Engineer: The target is 9097_t:CDS:1, from Gigasporaceae.

Target sequence: MTDPTLYSDKFITVTSKNLIIKNYYFPFAGSLTIPLTEIDSVDNAEDLNLWMLSMKEWGMGLSNIWFALDFTRSFLPKDKIGIVTVKNGWIRKGFSVKDVAGIDTLKSAWRDNADNQ

Starting minibinder sequence: DDEDDEGLSPEEKAKKKFLKKAQQFMAQLQKKLSQENAEIAKNGSPAEIQQAMQEISSKMMKAAKGLMALYKKLFN

Modelled complex:
């Protein structure tokens, strides 16, 4: 019932039950909502050692990651670039955060949902 | 729900409904493409996997661009 917001910026919102990625399928509007229970992994681009040139400003680059819009992503530190995998999903989902705390909050909320406390 | 439509003009409501349906279409398309390529994703050679990945990317991008173009025609 209750789904309080734990983190929000211009790229994502993390609630107790959902990850909301803004401008995911369309660069001008819209959001993709992913229930935390559907997430299989949460990493940043540093953890995955991704090449900055393979990460598109929007869409898929040289990897199986579809990125939500961020025109500045190529200039971001890799720890401000999040990647999630979903259960039964081949295409990974990429996004930016304004603050590394956004990815940390997502990891914490995701782990809390996996534990089903 | 999405009952925060109060104060929206008829055009703003139509834009919101179009985008919601377009998001649902894209999600269904990605799911369909993943299912159609599940065997290759699981058992394919590296070359077959890369080809399937490129086909999925191309089809999703084409669909997204088509929906963006339709949006601009309807609302601009």
């Amino acid at each position: 019932m209750t789904d309080p917001t734990l983190y929000s910026d211009k790229f994502i919102t993390v609630t107790s039950k959902n990850l909301i990625i803004k401008n995911y399928y369309f660069p001008f509007a819209g959001s993709l909502t992913i229930p935390l229970t559907e997430i299989d992994s949460v990493d940043n681009a540093e953890d995955l050692n991704l090449w900055m040139l393979s990460m598109k400003e929007w869409g898929m680059g040289l990897s199986n990651i579809w990125f939500a819009l961020d025109f500045t992503r190529s200039f971001l530190p890799k720890d401000k670039i999040g990647i999630v995998t979903v259960k039964n999903g081949w295409i990974r989902k990429g996004f930016s955060v304004k603050d590394v705390a956004g990815i940390d909050t997502l990891k914490s909320a995701w782990r809390d949902n996996a534990d089903n406390q | 729900d999405d009952e925060d439509d109060e104060g929206l003009s008829p055009e703003e409501k139509a834009k919101k409904k179009f985008l919601k349906k377009a998001q649902q279409f894209m999600a269904q398309l990605q799911k369909k493409l993943s299912q159609e390529n599940a065997e290759i994703a699981k058992n394919g050679s590296p070359a077959e996997i890369q080809q399937a990945m490129q086909e999925i990317s191309s089809k999703m991008m084409k669909a997204a661009k088509g929906l963006m173009a339709l949006y601009k025609k309807l609302f601009n």

Analyst: All structures and binding effects here are computed estimates, untested by experiment.

Engineer: What consequence does Q23N/S34E in the binder have for binding?

Analyst: Predicted binding becomes much stronger, making this the working design. On the binder's first helix, Gln23 rested against target Tyr25, whereas Asn23 hydrogen-bonds to the backbone of target Ser31. Binder Ser34 only grazed target Trp90, but Glu34 lies along the target's Gly89 to Ile91 loop and bonds to the backbone of Trp90 and Ile91. Binder Ser57 also gains a bond to target Met60's backbone. Exposed loop backbone plausibly suits these polar side chains, though neither mutation can take sole credit.

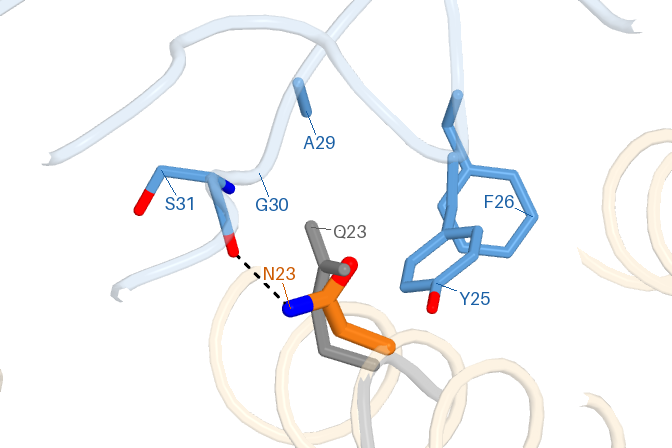
Q23N, with the old side chain gray, the new one orange, and target Tyr25, Gly30 and Ser31 blue. The close-ups each come from a single predicted structure, whose polar contacts are dashed; the text goes by what most predictions agree on, which may be fewer bonds.

Engineer: Is A22I/M53R harmful or helpful?

Analyst: Harmful, the prediction suggests, so it is dropped. Binder Ile22 touches target Phe26 as alanine did. On the second helix, Arg53 keeps methionine's contacts with target Ser63 and Asn64 but loses Trp90. Binder Asn23 also loses its bond to target Ser31. Either the added bulk or the new charge could be responsible.

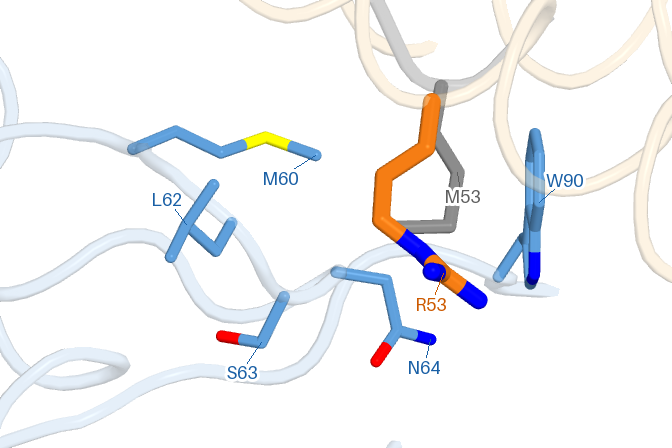
M53R beside target Ser63, Asn64 and Trp90.

Engineer: Is the N23Q/E34N variant expected to keep, gain or lose binding?

Analyst: Likely to lose a great deal. The mutations replace the binder side chains that bond to the target backbone at Ser31, Trp90 and Ile91. Their altered reach may matter, but the variant cannot be placed reliably on the target, so its contacts are unknown.

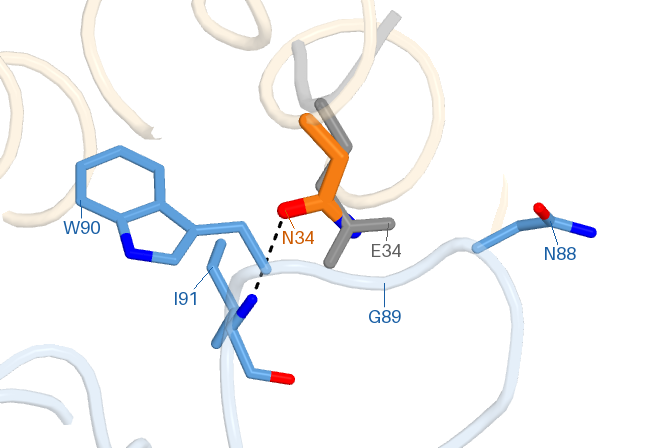
E34N beside target Gly89, Trp90 and Ile91.

Engineer: What does M53Q/S57F do to binding?

Analyst: Modelled binding becomes stronger, and both mutations join the working design. Binder Met53 lay against target Ser63, Asn64 and Trp90. Gln53 sits against Met60, Asn64 and Trp90 and hydrogen-bonds to the target backbone from Gly61 to Asn64. Binder Phe57 gives up serine's bond to target Met60 but nestles among Phe26, Gly59, Met60 and Trp66.

The first helix's contacts shift too: binder Phe18 and Ala22 now meet target Phe28, while binder Gln30 loses its bond to target Tyr25. The pair may fill this surface more fully, but their contributions cannot be separated.

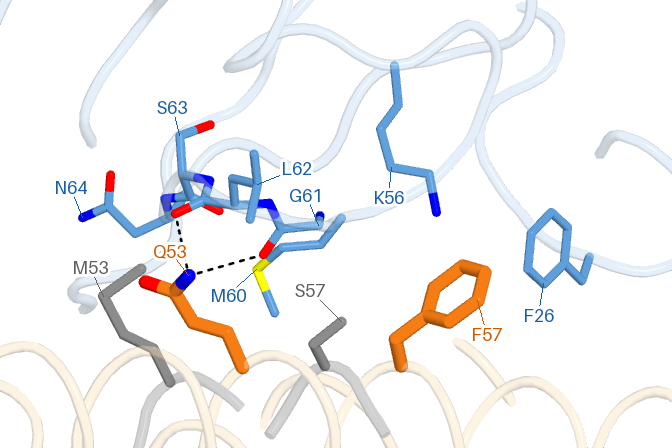
M53Q/S57F with target Phe26 and Met60 through Asn64.

Engineer: Does A27M hurt or help?

Analyst: Neither, according to the prediction, so Ala27 stays. Alanine at this first-helix position already touches target Tyr25, and the longer methionine finds no additional partner. Binder Lys31 loses its bond to the backbone of target Asn88 at no evident net cost.

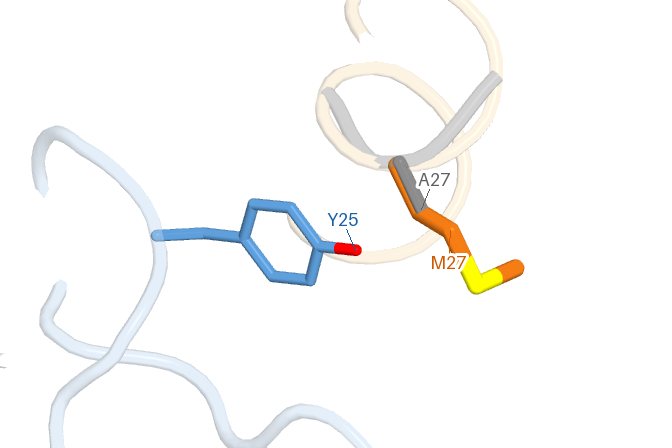
A27M beside target Tyr25.

Engineer: Should the N23M variant keep, gain or lose binding?

Analyst: It is expected to lose heavily. Binder Asn23 touches target Tyr25 and Gly30 and bonds to the Ser31 backbone. Methionine spreads across target Tyr25, Phe28, Gly30 and Ser31 without that bond. Nearby, binder Met26 moves from target Phe26 to Phe28, binder Phe18 loses Phe28, and binder Gln30 switches its bond from target Tyr24 to Tyr25. I infer that the longer side chain disturbs the fit along this loop.

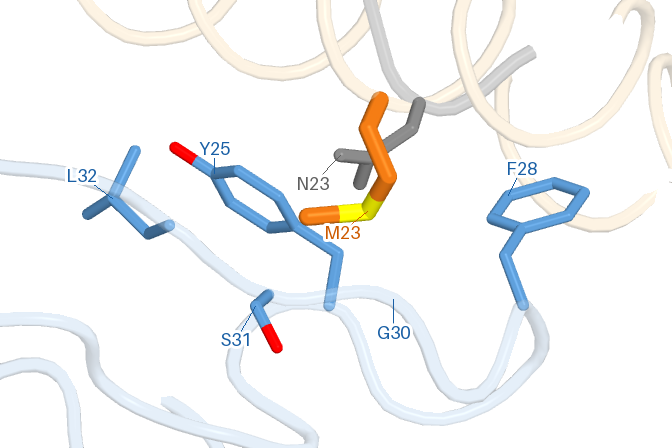
N23M with target Tyr25, Phe28, Gly30 and Ser31.

Engineer: What consequence does L19M have?

Analyst: Predicted binding becomes stronger, and Met19 enters the working design. Both leucine and methionine at this first-helix position lie against target Phe28, but now binder Met68, on the second helix, reaches that ring too. A flexible, unbranched side chain may let both helices settle around it.

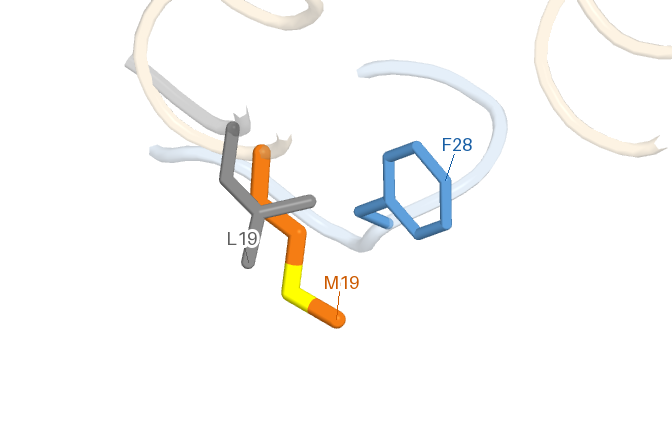
L19M beside target Phe28.

Engineer: Is A22L/E34Q harmful or helpful?

Analyst: Very harmful in the prediction, with no dependable binding arrangement. Binder Ala22 sits against target Phe28, where leucine might be crowded. Binder Glu34 bonds to the backbone of target Trp90 and Ile91, and a neutral amide might serve less well than its carboxylate. Either explanation is conjecture.

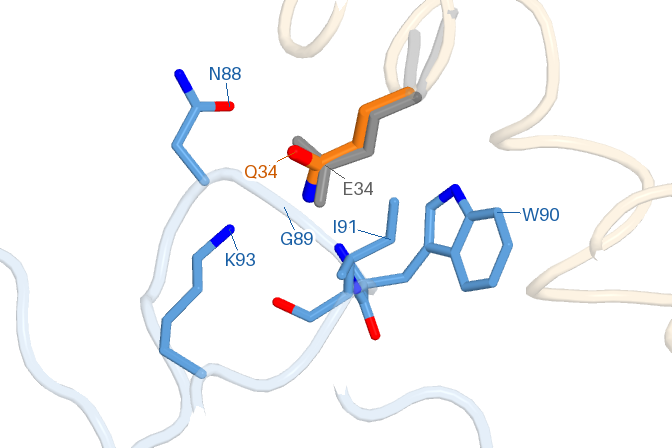
E34Q, laid onto the earlier design's pose, near target Trp90, Ile91 and Lys93.

Engineer: Would N23Q/Q53M keep, gain or lose binding?

Analyst: It is predicted to lose a lot. Both binder positions revert to their starting residues. Gln23 keeps target Gly30 but loses Tyr25 and the Ser31 bond. Met53 still lies against target Met60, Asn64 and Trp90, without glutamine's backbone bonds, and binder Lys31 loses its bond to target Asn88. The extra length at position 23 may fit poorly, though this pair does not isolate it.

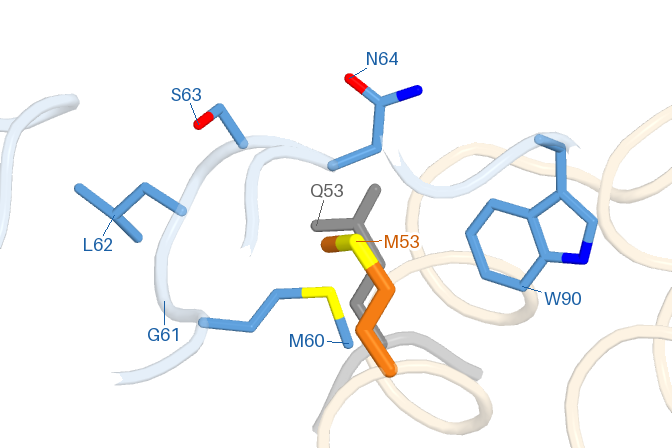
Q53M with target Met60 through Asn64 and Trp90.

Engineer: How does A41F/A64K affect binding?

Analyst: Computed binding becomes much weaker, and the binder's placement is uncertain. In the working design, first-helix Ala41 touches target Trp90, and second-helix Ala64 touches target Phe26 and Pro27. A large ring may not fit at the first site, or a charged lysine may be unwelcome at the nonpolar second one.

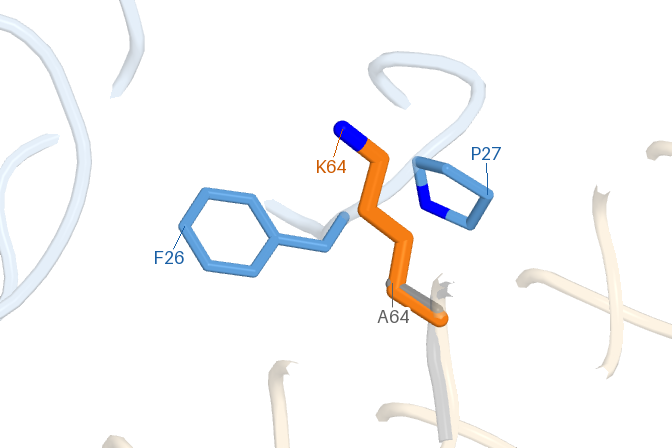
A64K, overlaid on the earlier design's pose, near target Phe26 and Pro27.

Engineer: Is N23Y harmful or helpful?

Analyst: Very harmful, as modelled. Like asparagine, binder Tyr23 touches target Tyr25 and Gly30 and bonds to the Ser31 backbone. It even reaches target Phe28 and bonds to the Leu32 backbone. Yet its neighbours shift as they do with methionine: binder Phe18 loses target Phe28, binder Met26 leaves target Phe26, and binder Gln30 trades target Tyr24 for Tyr25. Compact size seems to matter more here than additional hydrogen bonds.

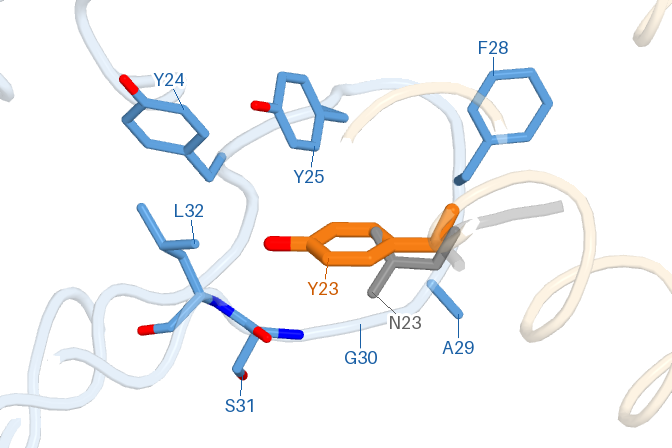
N23Y with target Tyr25, Phe28, Ser31 and Leu32.

Engineer: Is A64D/Y71F expected to keep, gain or lose binding?

Analyst: Likely to lose much of it, and no trustworthy complex emerges. Aspartate replaces binder Ala64 beside target Phe26 and Pro27, where burying a charge could be costly. Binder Tyr71, further along the second helix, rests on target Phe28, and phenylalanine removes only its hydroxyl. Chemistry points more toward the aspartate, but the variant cannot establish that.

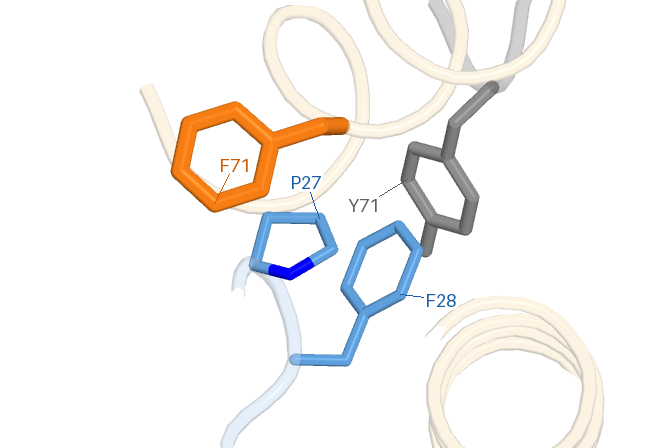
Y71F, laid onto the earlier design's pose, near target Pro27 and Phe28.

Engineer: What consequence does Q30I/Q50L have?

Analyst: Essentially none; predicted binding is about the same, and neither mutation is kept. Binder Ile30 retains glutamine's contact with target Trp66 but loses the hydrogen bond to Tyr24. On the second helix, Leu50 leans on target Leu62, which Gln50 only brushed. The changes may each be minor, or they may cancel.

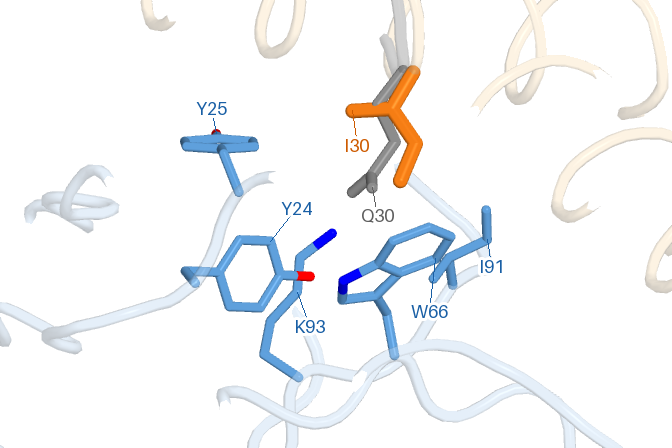
Q30I with target Tyr24, Tyr25 and Trp66.

Engineer: Does F57Q hurt or help?

Analyst: Neither, by the prediction, so Phe57 stays. Its ring contacts target Phe26, Gly59, Met60 and Trp66. Glutamine keeps the Phe26 contact and hydrogen-bonds to the Met60 backbone. This site offers both nonpolar side chains and backbone, so a polar bond may make up for lost packing.

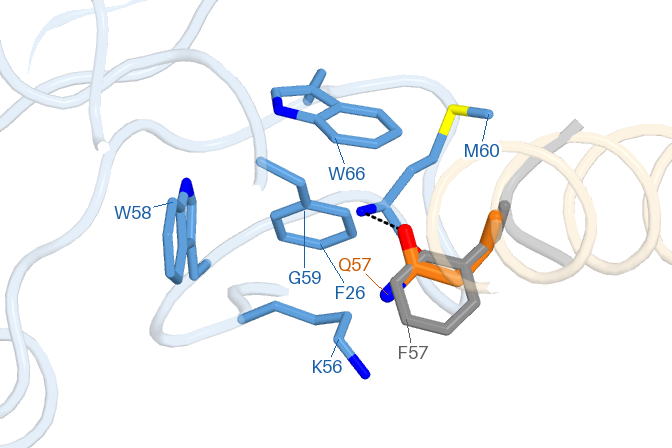
F57Q with target Phe26, Gly59, Met60 and Trp66.

Engineer: Should N23D/I56E keep, gain or lose binding?

Analyst: A large loss is expected, with the complex too uncertain to read. Glutamate replaces second-helix Ile56, which sits among the target's hydrophobic Met60, Trp90 and Ile91. Aspartate matches binder Asn23 in size but lacks its hydrogen-bond donor near target Ser31. Either new charge might be poorly accommodated.

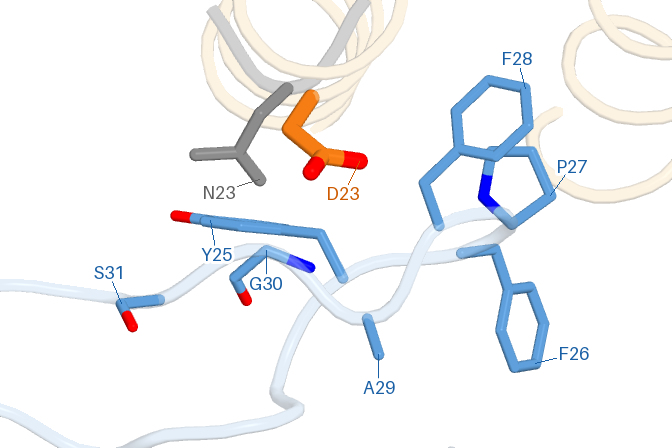
N23D, overlaid on the earlier design's pose, near target Tyr25, Gly30 and Ser31.

Engineer: What does E34L/Q53Y do to binding?

Analyst: Modelled binding becomes much weaker. Binder Leu34 still touches target Trp90 and Ile91, and its own backbone still bonds to Trp90, but glutamate's bonds to the target backbone disappear. Binder Tyr53 lies along target Met60, Leu62, Ser63, Asn64 and Trp90 without glutamine's bonds. Binder Gln30, Lys31 and Met68 also lose target Trp66, Asn88 and Phe28, respectively. Losing the carboxylate or adding the ring may unsettle the wider interface.

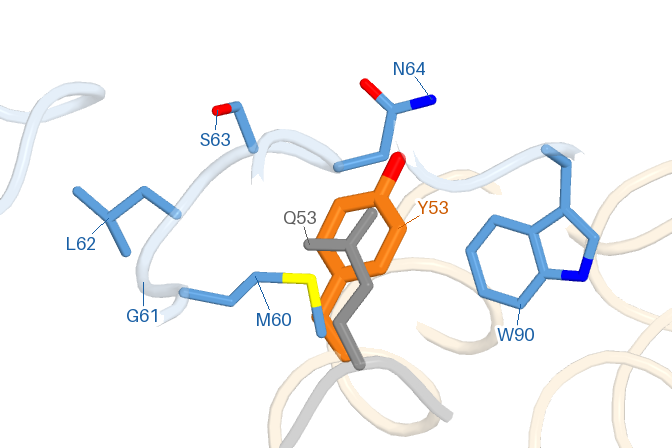
Q53Y with target Met60 through Asn64 and Trp90.

Engineer: Is A64G harmful or helpful?

Analyst: Neither, the model suggests, and Ala64 remains. Glycine hardly reaches target Phe26 and Pro27, where alanine rested. Binder Lys65 picks up target Phe26, while binder Phe57 exchanges it for target Lys56. Binder Asn23 loses target Tyr25 and moves its bond from the Ser31 backbone to Gly30. These adjustments may compensate for the missing methyl group.

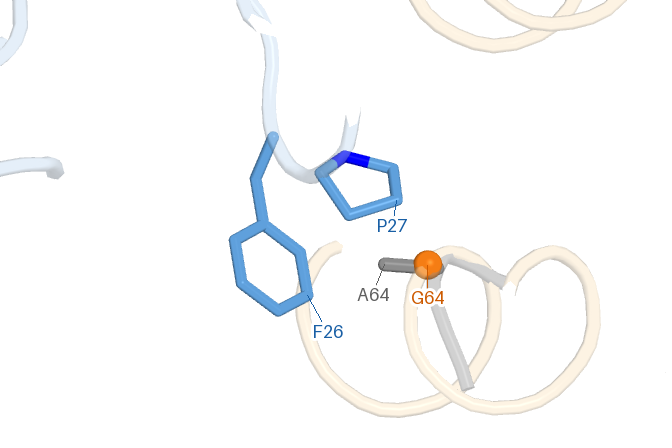
A64G beside target Phe26 and Pro27.

Engineer: Would N37S/M61P keep, gain or lose binding?

Analyst: It is predicted to lose heavily, with no reliable placement on the target. First-helix Asn37 only skims target Trp90, while second-helix Met61 lies against target Phe26. Proline lacks the backbone hydrogen that helical bonding needs, so a distorted helix is a plausible cause, although serine's effect is not separated from it.

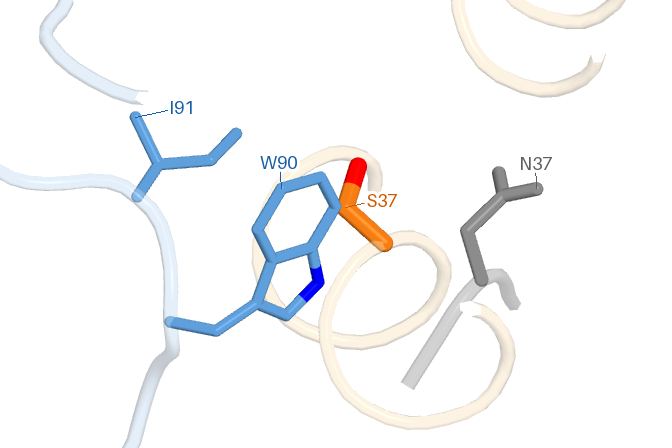
N37S, laid onto the earlier design's pose, near target Trp90 and Ile91.

Engineer: What consequence does Q53I have?

Analyst: None of note; predicted binding holds, and Gln53 stays. Binder Ile53 touches target Met60, Ser63, Asn64 and Trp90 but loses glutamine's bonds to the backbone from Gly61 to Ser63. Binder Gln50 now bonds to target Gly61's backbone and touches Leu62, perhaps compensating. The bonds from position 53 therefore seem dispensable, which hints that the earlier losses with N23Q/Q53M and E34L/Q53Y owe more to positions 23 and 34.

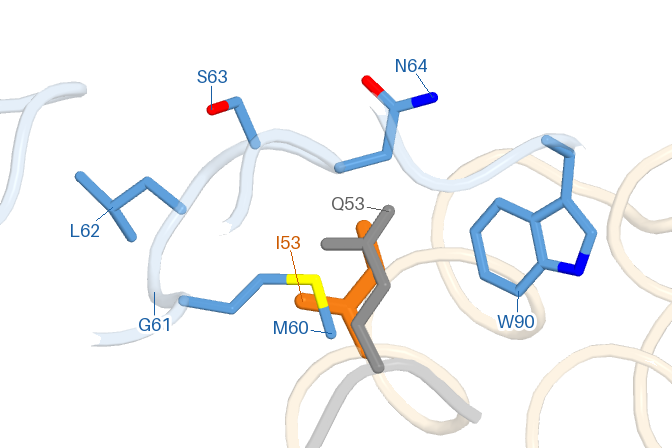
Q53I with target Met60 through Asn64 and Trp90.

Engineer: Which design is best overall?

Analyst: The working design carrying L19M/Q23N/S34E/M53Q/S57F. It is predicted to bind much better than the starting design, and its interface is modelled with confidence.

Final sequence: DDEDDEGLSPEEKAKKKFMKKANQFMAQLQKKLEQENAEIAKNGSPAEIQQAQQEIFSKMMKAAKGLMALYKKLFN

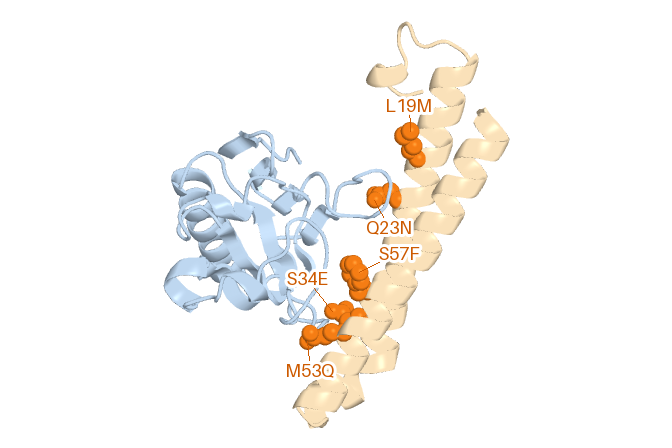
The final complex, with the target pale blue, the binder pale orange and side chains that differ from the start as orange spheres.

Engineer: What does this target want from a binder?

Analyst: The predictions favor nonpolar packing around its aromatic loop residues, together with polar side chains that reach loop backbone. Binder Phe18, Met19, Ala22, Met68 and Tyr71 surround target Phe28, and methionine at 19 is the one gain traced to a single mutation. Binder Met26, Phe57, Met61 and Ala64 cover target Phe26, while binder Ile56 meets target Met60, Trp90 and Ile91.

For backbone bonds, they favor a compact asparagine at binder position 23, beside target Gly30 and Ser31. Glutamate at 34 also looks favored against target Trp90 and Ile91, though that evidence comes only from paired mutations. Other binder positions are more forgiving: 53 accepts glutamine or isoleucine, 57 phenylalanine or glutamine, 27 alanine or methionine, and 64 alanine or glycine.

The predictions argue most clearly against larger residues at binder position 23, even when they add contacts. More tentatively, because the mutations come in pairs, they disfavor replacing Glu34, adding bulk at 22 or 41, placing charges at 53, 56 or 64, and putting proline within the second helix.